# Side-chain replacements in a nanobody designed against XisI

The target was the XisI protein from Cyanobacteriota.

Target sequence: MDSHIIFYRECVKNFLGQYESLQDENSKIELIFDDERMRYMVLWVGWHKYKRIHQCAVHIDIVGDRILIQRNDTEDAIAEKLVEMGISQENILMSFIHPQHQDYEEKEVGVVAAIANAN

Starting nanobody, numbered sequentially along the chain: QVQLVESGGGMVQPGGSLRLSCAASGFKHGFSIDSWVRRAPGKGPEWVSDIISGEGSTWYADSVKGRFTISRDNAKNTLYLQMNSLKPEDTALYYCARELIFLSDSETHWGQGTQVTVSS

All structures and outcomes were computed, and none was measured by experiment.

## 1. Ser32Tyr

Ser32, in the binder's CDR1 loop, only grazed target Trp44. The predicted interaction of the Ser32Tyr variant gained strength over the starting design, and this variant became the reference for comparison.

Tyr32 also only grazed target Trp44. Binder Phe31 gained packing against target Ala57, while framework residues Arg72, Asn74 and Asn77 lost polar contacts with target Asp73 and Glu75. Better seating of Phe31 may have helped, but the contacts did not clearly explain the gain.

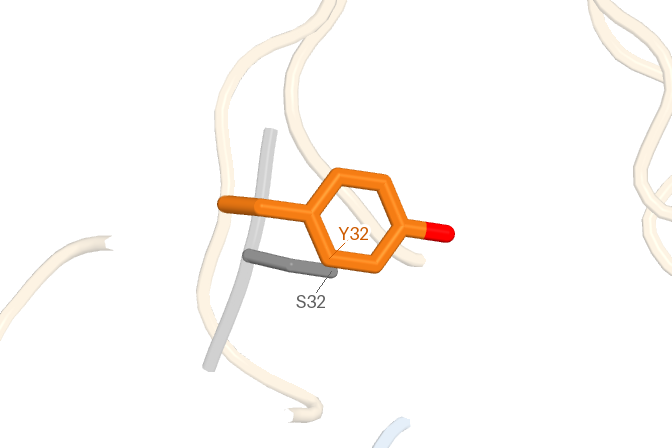
Ser32Tyr, with the old side chain gray and the new one orange; target residues, blue in close-ups, were too distant to draw. The close-ups each come from a single predicted structure, whose polar contacts are dashed; only those that persist from model to model count as bonds in the text.

## 2. Gly54Thr

Gly54, in CDR2, lightly touched target Asp73. With Gly54Thr, predicted binding went down.

Thr54 packed against target Gln55, Ala57 and Asp73, but binder Ser53 lost its backbone hydrogen bond to target Gln55. Fitting a side chain here probably disturbed a loop conformation suited to glycine.

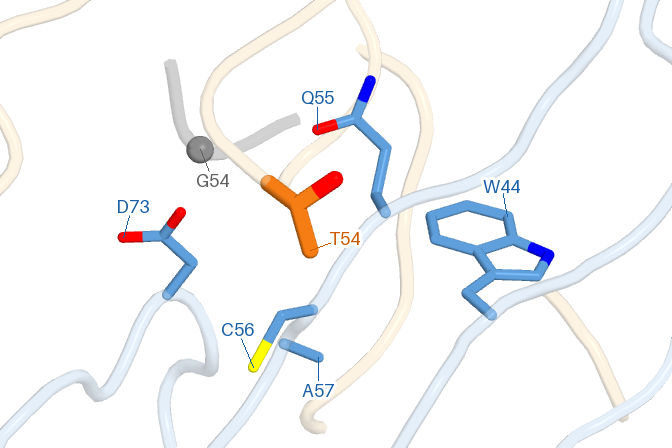
Gly54Thr with target Trp44, Gln55, Ala57 and Asp73.

## 3. Lys28His + Gly30Arg + Ser53Glu

Binder Lys28 grazed target Glu75, and binder Gly30 skirted target Asp73, Thr74 and Glu75. Binder Ser53 made a backbone hydrogen bond to target Gln55. When the three replacements were applied, binding was predicted to fall.

His28 made a backbone hydrogen bond to target Glu75, which also gained a salt bridge from binder Arg98. Arg30 packed against target Tyr19 and Thr74, hydrogen-bonded to Gln18 and formed a salt bridge with Asp76. Glu53, however, placed a negative charge near target Asp73. That repulsion may have outweighed the gains, although it was not tested alone.

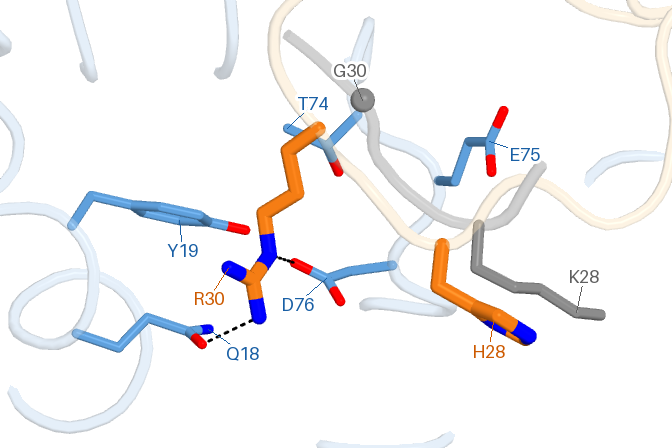
Lys28His + Gly30Arg with target Gln18, Tyr19, Thr74, Glu75 and Asp76.

## 4. Phe31Leu

Phe31, in CDR1, nestled among target Tyr19, Leu22, Ile29, Trp44 and Ala57. The modelled interaction of the Phe31Leu variant lost much of its strength against the reference.

No reliable binding arrangement emerged. Leucine is hydrophobic but smaller and not flat, so this pocket appeared to need the bulk and shape of the aromatic ring.

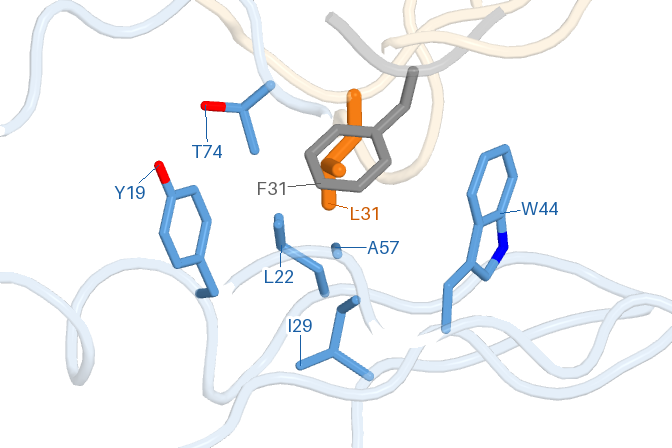
Phe31Leu with target Tyr19, Leu22, Ile29, Trp44 and Ala57.

## 5. Gly30Lys + Tyr32Ile

Binder Gly30 lay loosely against target Asp73, Thr74 and Glu75, and binder Tyr32 grazed target Trp44. With Gly30Lys + Tyr32Ile, predicted binding declined.

Lys30 packed against target Thr74 and formed a salt bridge with target Asp76. Binder Ile32 still grazed target Trp44 and binder Ile33 now packed against it, but binder Phe31 lost target Ala57. The salt bridge may not have compensated for a shift in CDR1, though neither replacement was isolated.

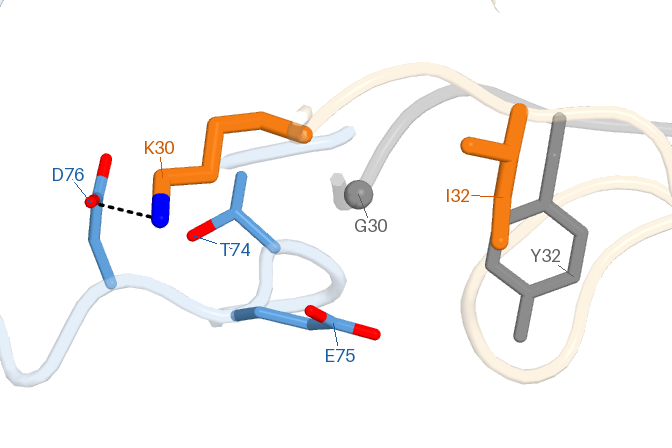
Gly30Lys + Tyr32Ile with target Thr74, Glu75 and Asp76.

## 6. Phe102Val

Phe102, in CDR3, occupied a pocket lined by target Leu22, Gln23, Asp24, Ser27, Lys28, Ile29 and Trp44. When Phe102Val was applied, computed binding went down.

Val102 only brushed target Ser21, Leu22 and Gln23. Contacts shifted elsewhere, including the loss of binder Trp47 packing against target Lys51. Valine was probably too short to fill the pocket.

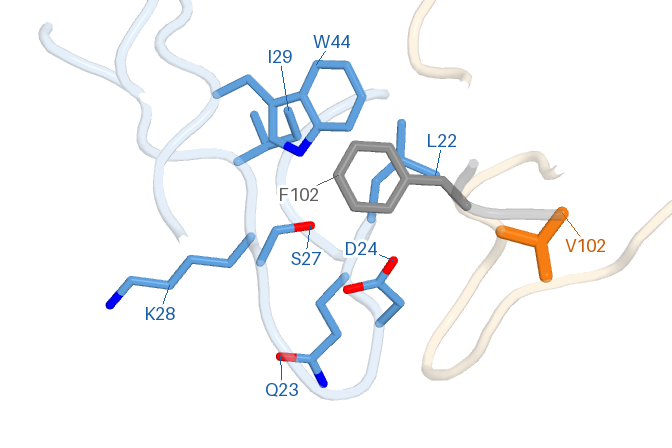
Phe102Val with target Leu22, Gln23, Ile29 and Trp44.

## 7. Phe31Val + Asp50Phe + Ile52Leu

Binder Phe31 filled its hydrophobic pocket, binder Asp50 lightly touched target His48, Lys49 and Lys51, and binder Ile52 rested on target Trp44 and Ile53. The predicted interaction of the triple variant was far weaker than that of the reference.

The complex could not be modelled with confidence. Given the Phe31Leu result, losing the ring was a plausible cause, but the other replacements may have contributed.

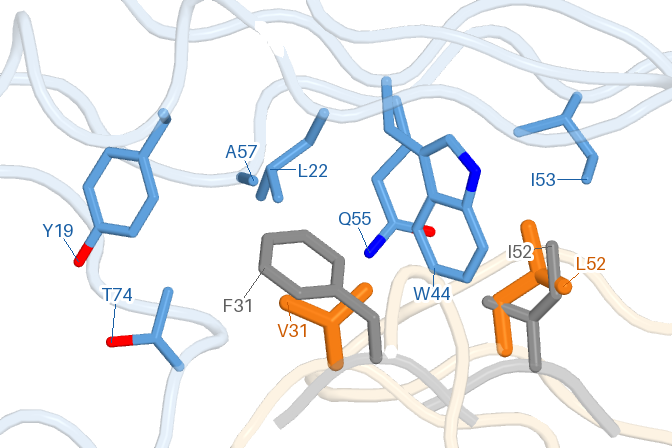
Phe31Val + Ile52Leu with target Tyr19, Leu22, Trp44 and Ile53.

## 8. Phe102Tyr

Phe102Tyr added a hydroxyl to the binder ring lying against target Leu22, Ile29, Trp44 and their neighbours. Predicted binding went down sharply.

Tyr102 kept only glancing contact with target Leu22 and Gln23. New hydrogen bonds from binder Tyr32 and Glu55 to target Glu75 and Gln55, respectively, did not compensate. The pocket probably lacked the space or a polar partner for the hydroxyl.

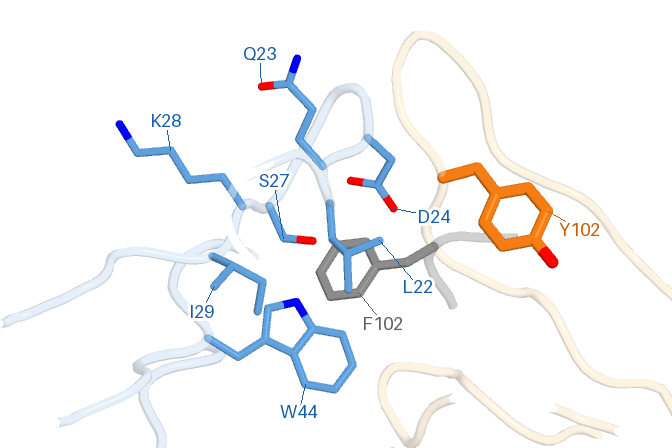
Phe102Tyr with target Leu22, Gln23, Ile29 and Trp44.

## 9. Ile52Thr + Gly54Pro

Binder Ile52 rested on target Trp44 and Ile53, and binder Gly54 grazed target Asp73. When both replacements were applied, binding was predicted to fall steeply.

Thr52 kept contact with target Trp44 and hydrogen-bonded to target Gln55, while Pro54 lay against target Trp44, Ala57 and Asp73. These contacts did not explain the loss. Proline restricts the backbone and may have strained CDR2.

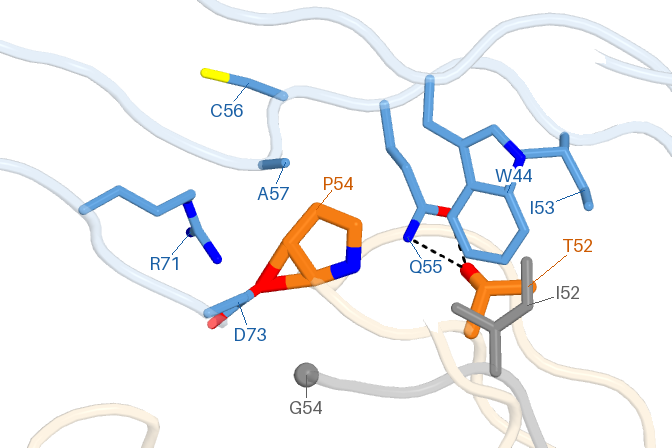
Ile52Thr + Gly54Pro with target Trp44, Ile53, Gln55, Ala57 and Asp73.

## 10. Gly30Phe + Phe102Tyr

Binder Gly30 skirted target Asp73, Thr74 and Glu75, while binder Phe102 filled its pocket. The computed interaction of this variant was much weaker than that of the reference.

Phe30 packed against target Ala57, Asp73 and Thr74, but Tyr102 only brushed target Gln23 and Asp24. Phe102Tyr alone had caused a large loss and probably sufficed here, with no rescue from the added ring.

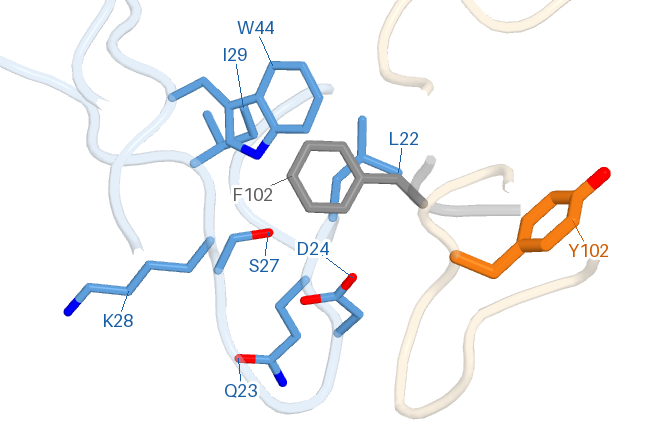
Phe102Tyr with target Leu22, Gln23, Asp24 and Trp44.

## 11. Phe31Arg + Ile33Val

Binder Phe31 sat among target Tyr19, Leu22, Ile29, Trp44 and Ala57, and binder Ile33 rested on target His48. With Phe31Arg + Ile33Val, predicted binding dropped sharply.

The binder could not be placed reliably. Burying a charged arginine in a hydrophobic pocket was the likely problem, while the effect of Val33 remained unknown.

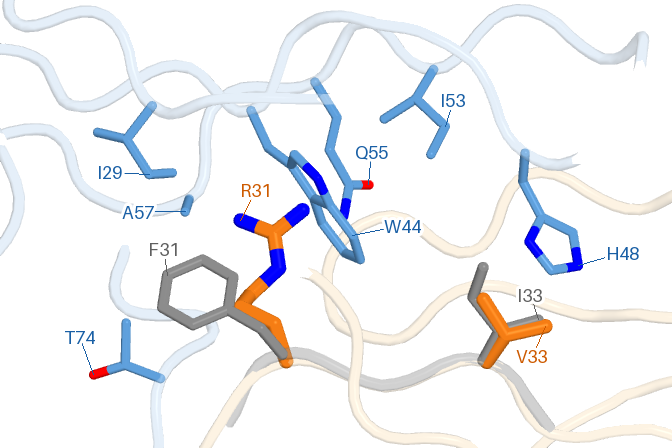
Phe31Arg + Ile33Val laid onto the reference pose, with target Ile29, Trp44, His48 and Ala57.

## 12. Gly56Thr

Gly56, in CDR2, made marginal contact with target Gln55. When Gly56Thr was applied, modelled binding decreased.

Thr56 gained a hydrogen bond to target Arg71, so the contacts did not account for the result. A branched side chain may have disfavoured a turn that glycine adopted easily.

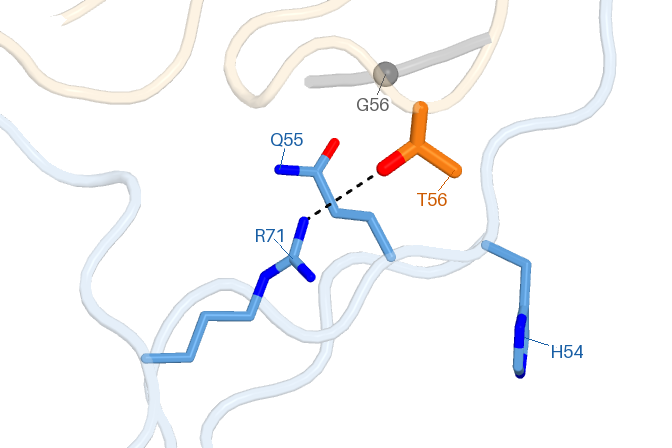
Gly56Thr with target His54, Gln55 and Arg71.

## 13. Phe31Pro + Asp50Ala + Phe102Met

Binder Phe31 and Phe102 both packed against target Leu22, Ile29 and Trp44, and binder Asp50 grazed target His48, Lys49 and Lys51. The predicted interaction of this variant lost a great deal of strength against the reference.

As with every other replacement of Phe31, no dependable complex was obtained. This pointed to Phe31Pro without excluding effects from the other two.

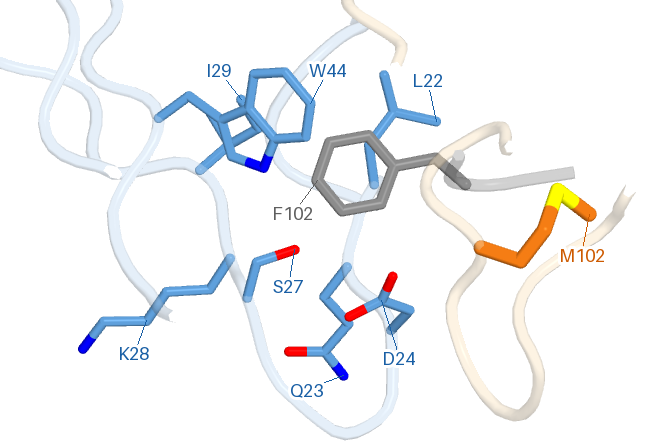
Phe102Met with target Leu22, Ile29 and Trp44.

## 14. Ser53Thr + Phe102Pro

Binder Ser53 made a backbone hydrogen bond to target Gln55, and binder Phe102 filled its pocket. With Ser53Thr + Phe102Pro, computed binding fell steeply.

Thr53 packed against target Asp73 in place of that bond, and binder Ile52 lost target Ile53. Pro102 touched the same target residues as phenylalanine had, but may have filled the pocket less well or distorted CDR3. The two effects could not be separated.

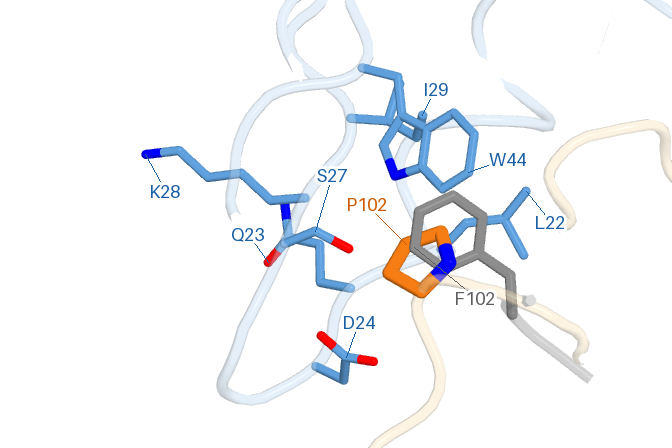
Phe102Pro with target Leu22, Ser27, Ile29 and Trp44.

## 15. Phe102Met

Binder Phe102 contacted target Leu22, Gln23, Asp24, Ser27, Lys28, Ile29 and Trp44. When Phe102Met was applied alone, binding was predicted to go down.

Met102 stayed in the pocket but lost packing against target Asp24 and Ser27. A flexible hydrophobic chain appeared to be only a partial substitute for the broad, rigid ring.

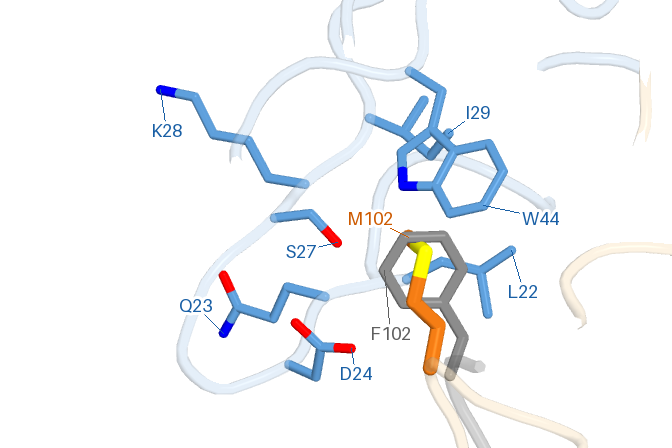
Phe102Met with target Leu22, Asp24, Ser27, Ile29 and Trp44.

## 16. Ile52Thr + Leu103Ser

Binder Ile52 rested on target Trp44 and Ile53, whereas Leu103, in CDR3, had no persistent target contact. The predicted interaction of this variant gained strength over the reference, and both replacements were carried forward.

Thr52 retained target Trp44 and exchanged packing against target Ile53 for a hydrogen bond to target Gln55. Ser103 made no lasting contact, so the new bond was the likelier cause, although an indirect effect of Ser103 remained possible. The result also implicated proline in the loss seen with variant 9.

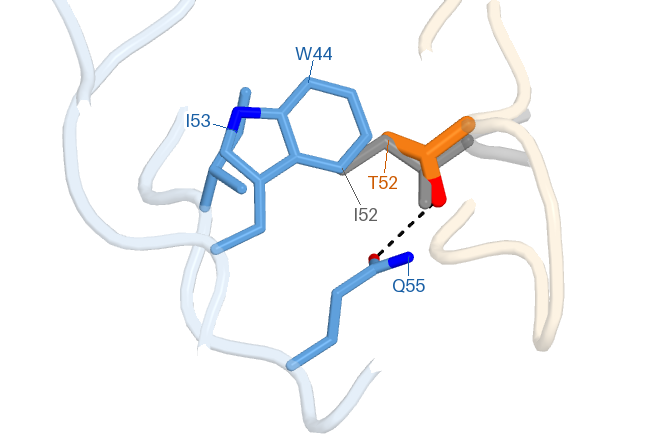
Ile52Thr with target Trp44, Ile53 and Gln55.

## 17. His29Ser + Gly30Ala + Tyr32Ile

In the new reference, these binder residues made only light contacts: His29 with target Glu75, Gly30 with target Asp73 and Glu75, and Tyr32 with target Trp44. With all three replaced, predicted binding went up, and the variant became the reference.

Ala30 packed against target Tyr19 and formed a backbone-to-backbone hydrogen bond with target Glu75. That glutamate also packed against binder Ile32 and regained its salt bridge with binder Arg72, while binder Ser29 only grazed it. Binder Ser53 lost its bond to target Gln55. A closer fit around Glu75 probably explained the gain, but no single replacement could be credited.

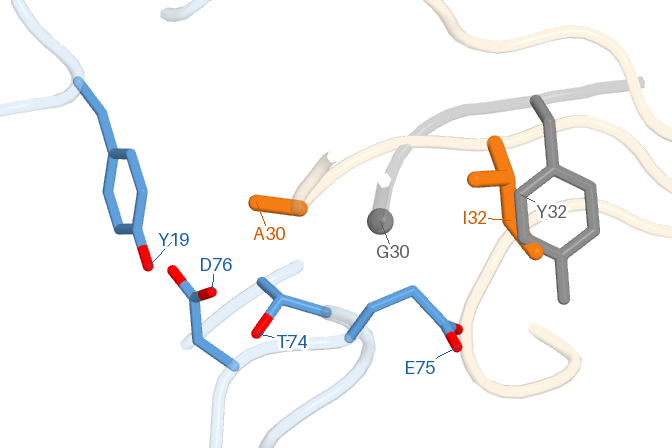
Gly30Ala + Tyr32Ile with target Tyr19, Thr74, Glu75 and Asp76.

## Final design and interface preferences

The best design was variant 17, carrying His29Ser + Gly30Ala + Ser32Ile + Ile52Thr + Leu103Ser relative to the start. Its predicted binding was far better than that of the starting design, and its interface was modelled confidently.

Final sequence: QVQLVESGGGMVQPGGSLRLSCAASGFKSAFIIDSWVRRAPGKGPEWVSDITSGEGSTWYADSVKGRFTISRDNAKNTLYLQMNSLKPEDTALYYCARELIFSSDSETHWGQGTQVTVSS

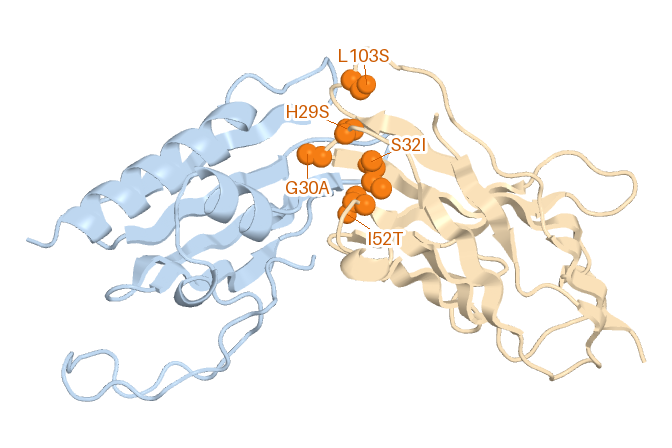
The final complex, with the target pale blue, the binder pale orange and side chains differing from the start as orange spheres.

Above all, the predictions favoured phenylalanine at binder positions 31 and 102, against the hydrophobic surface around target Leu22, Ile29 and Trp44. Even Leu31 and Tyr102, seemingly conservative choices, caused large predicted losses. In the final model, binder Ile33 and Ile101 added packing against target Trp44, while binder Trp47, Asp50 and Trp59 held target Lys51.

Around these anchors, the favoured binder had a small alanine at 30, isoleucine at 32 against target Glu75, and a hydrogen-bonding threonine at 52, although each was tested only in combination. The predictions favoured keeping glycine at 54 and 56 and, less certainly, avoiding large side chains at 30 and a negative charge at 53, near target Asp73. Added peripheral hydrogen bonds and salt bridges never made up for replacing a phenylalanine anchor.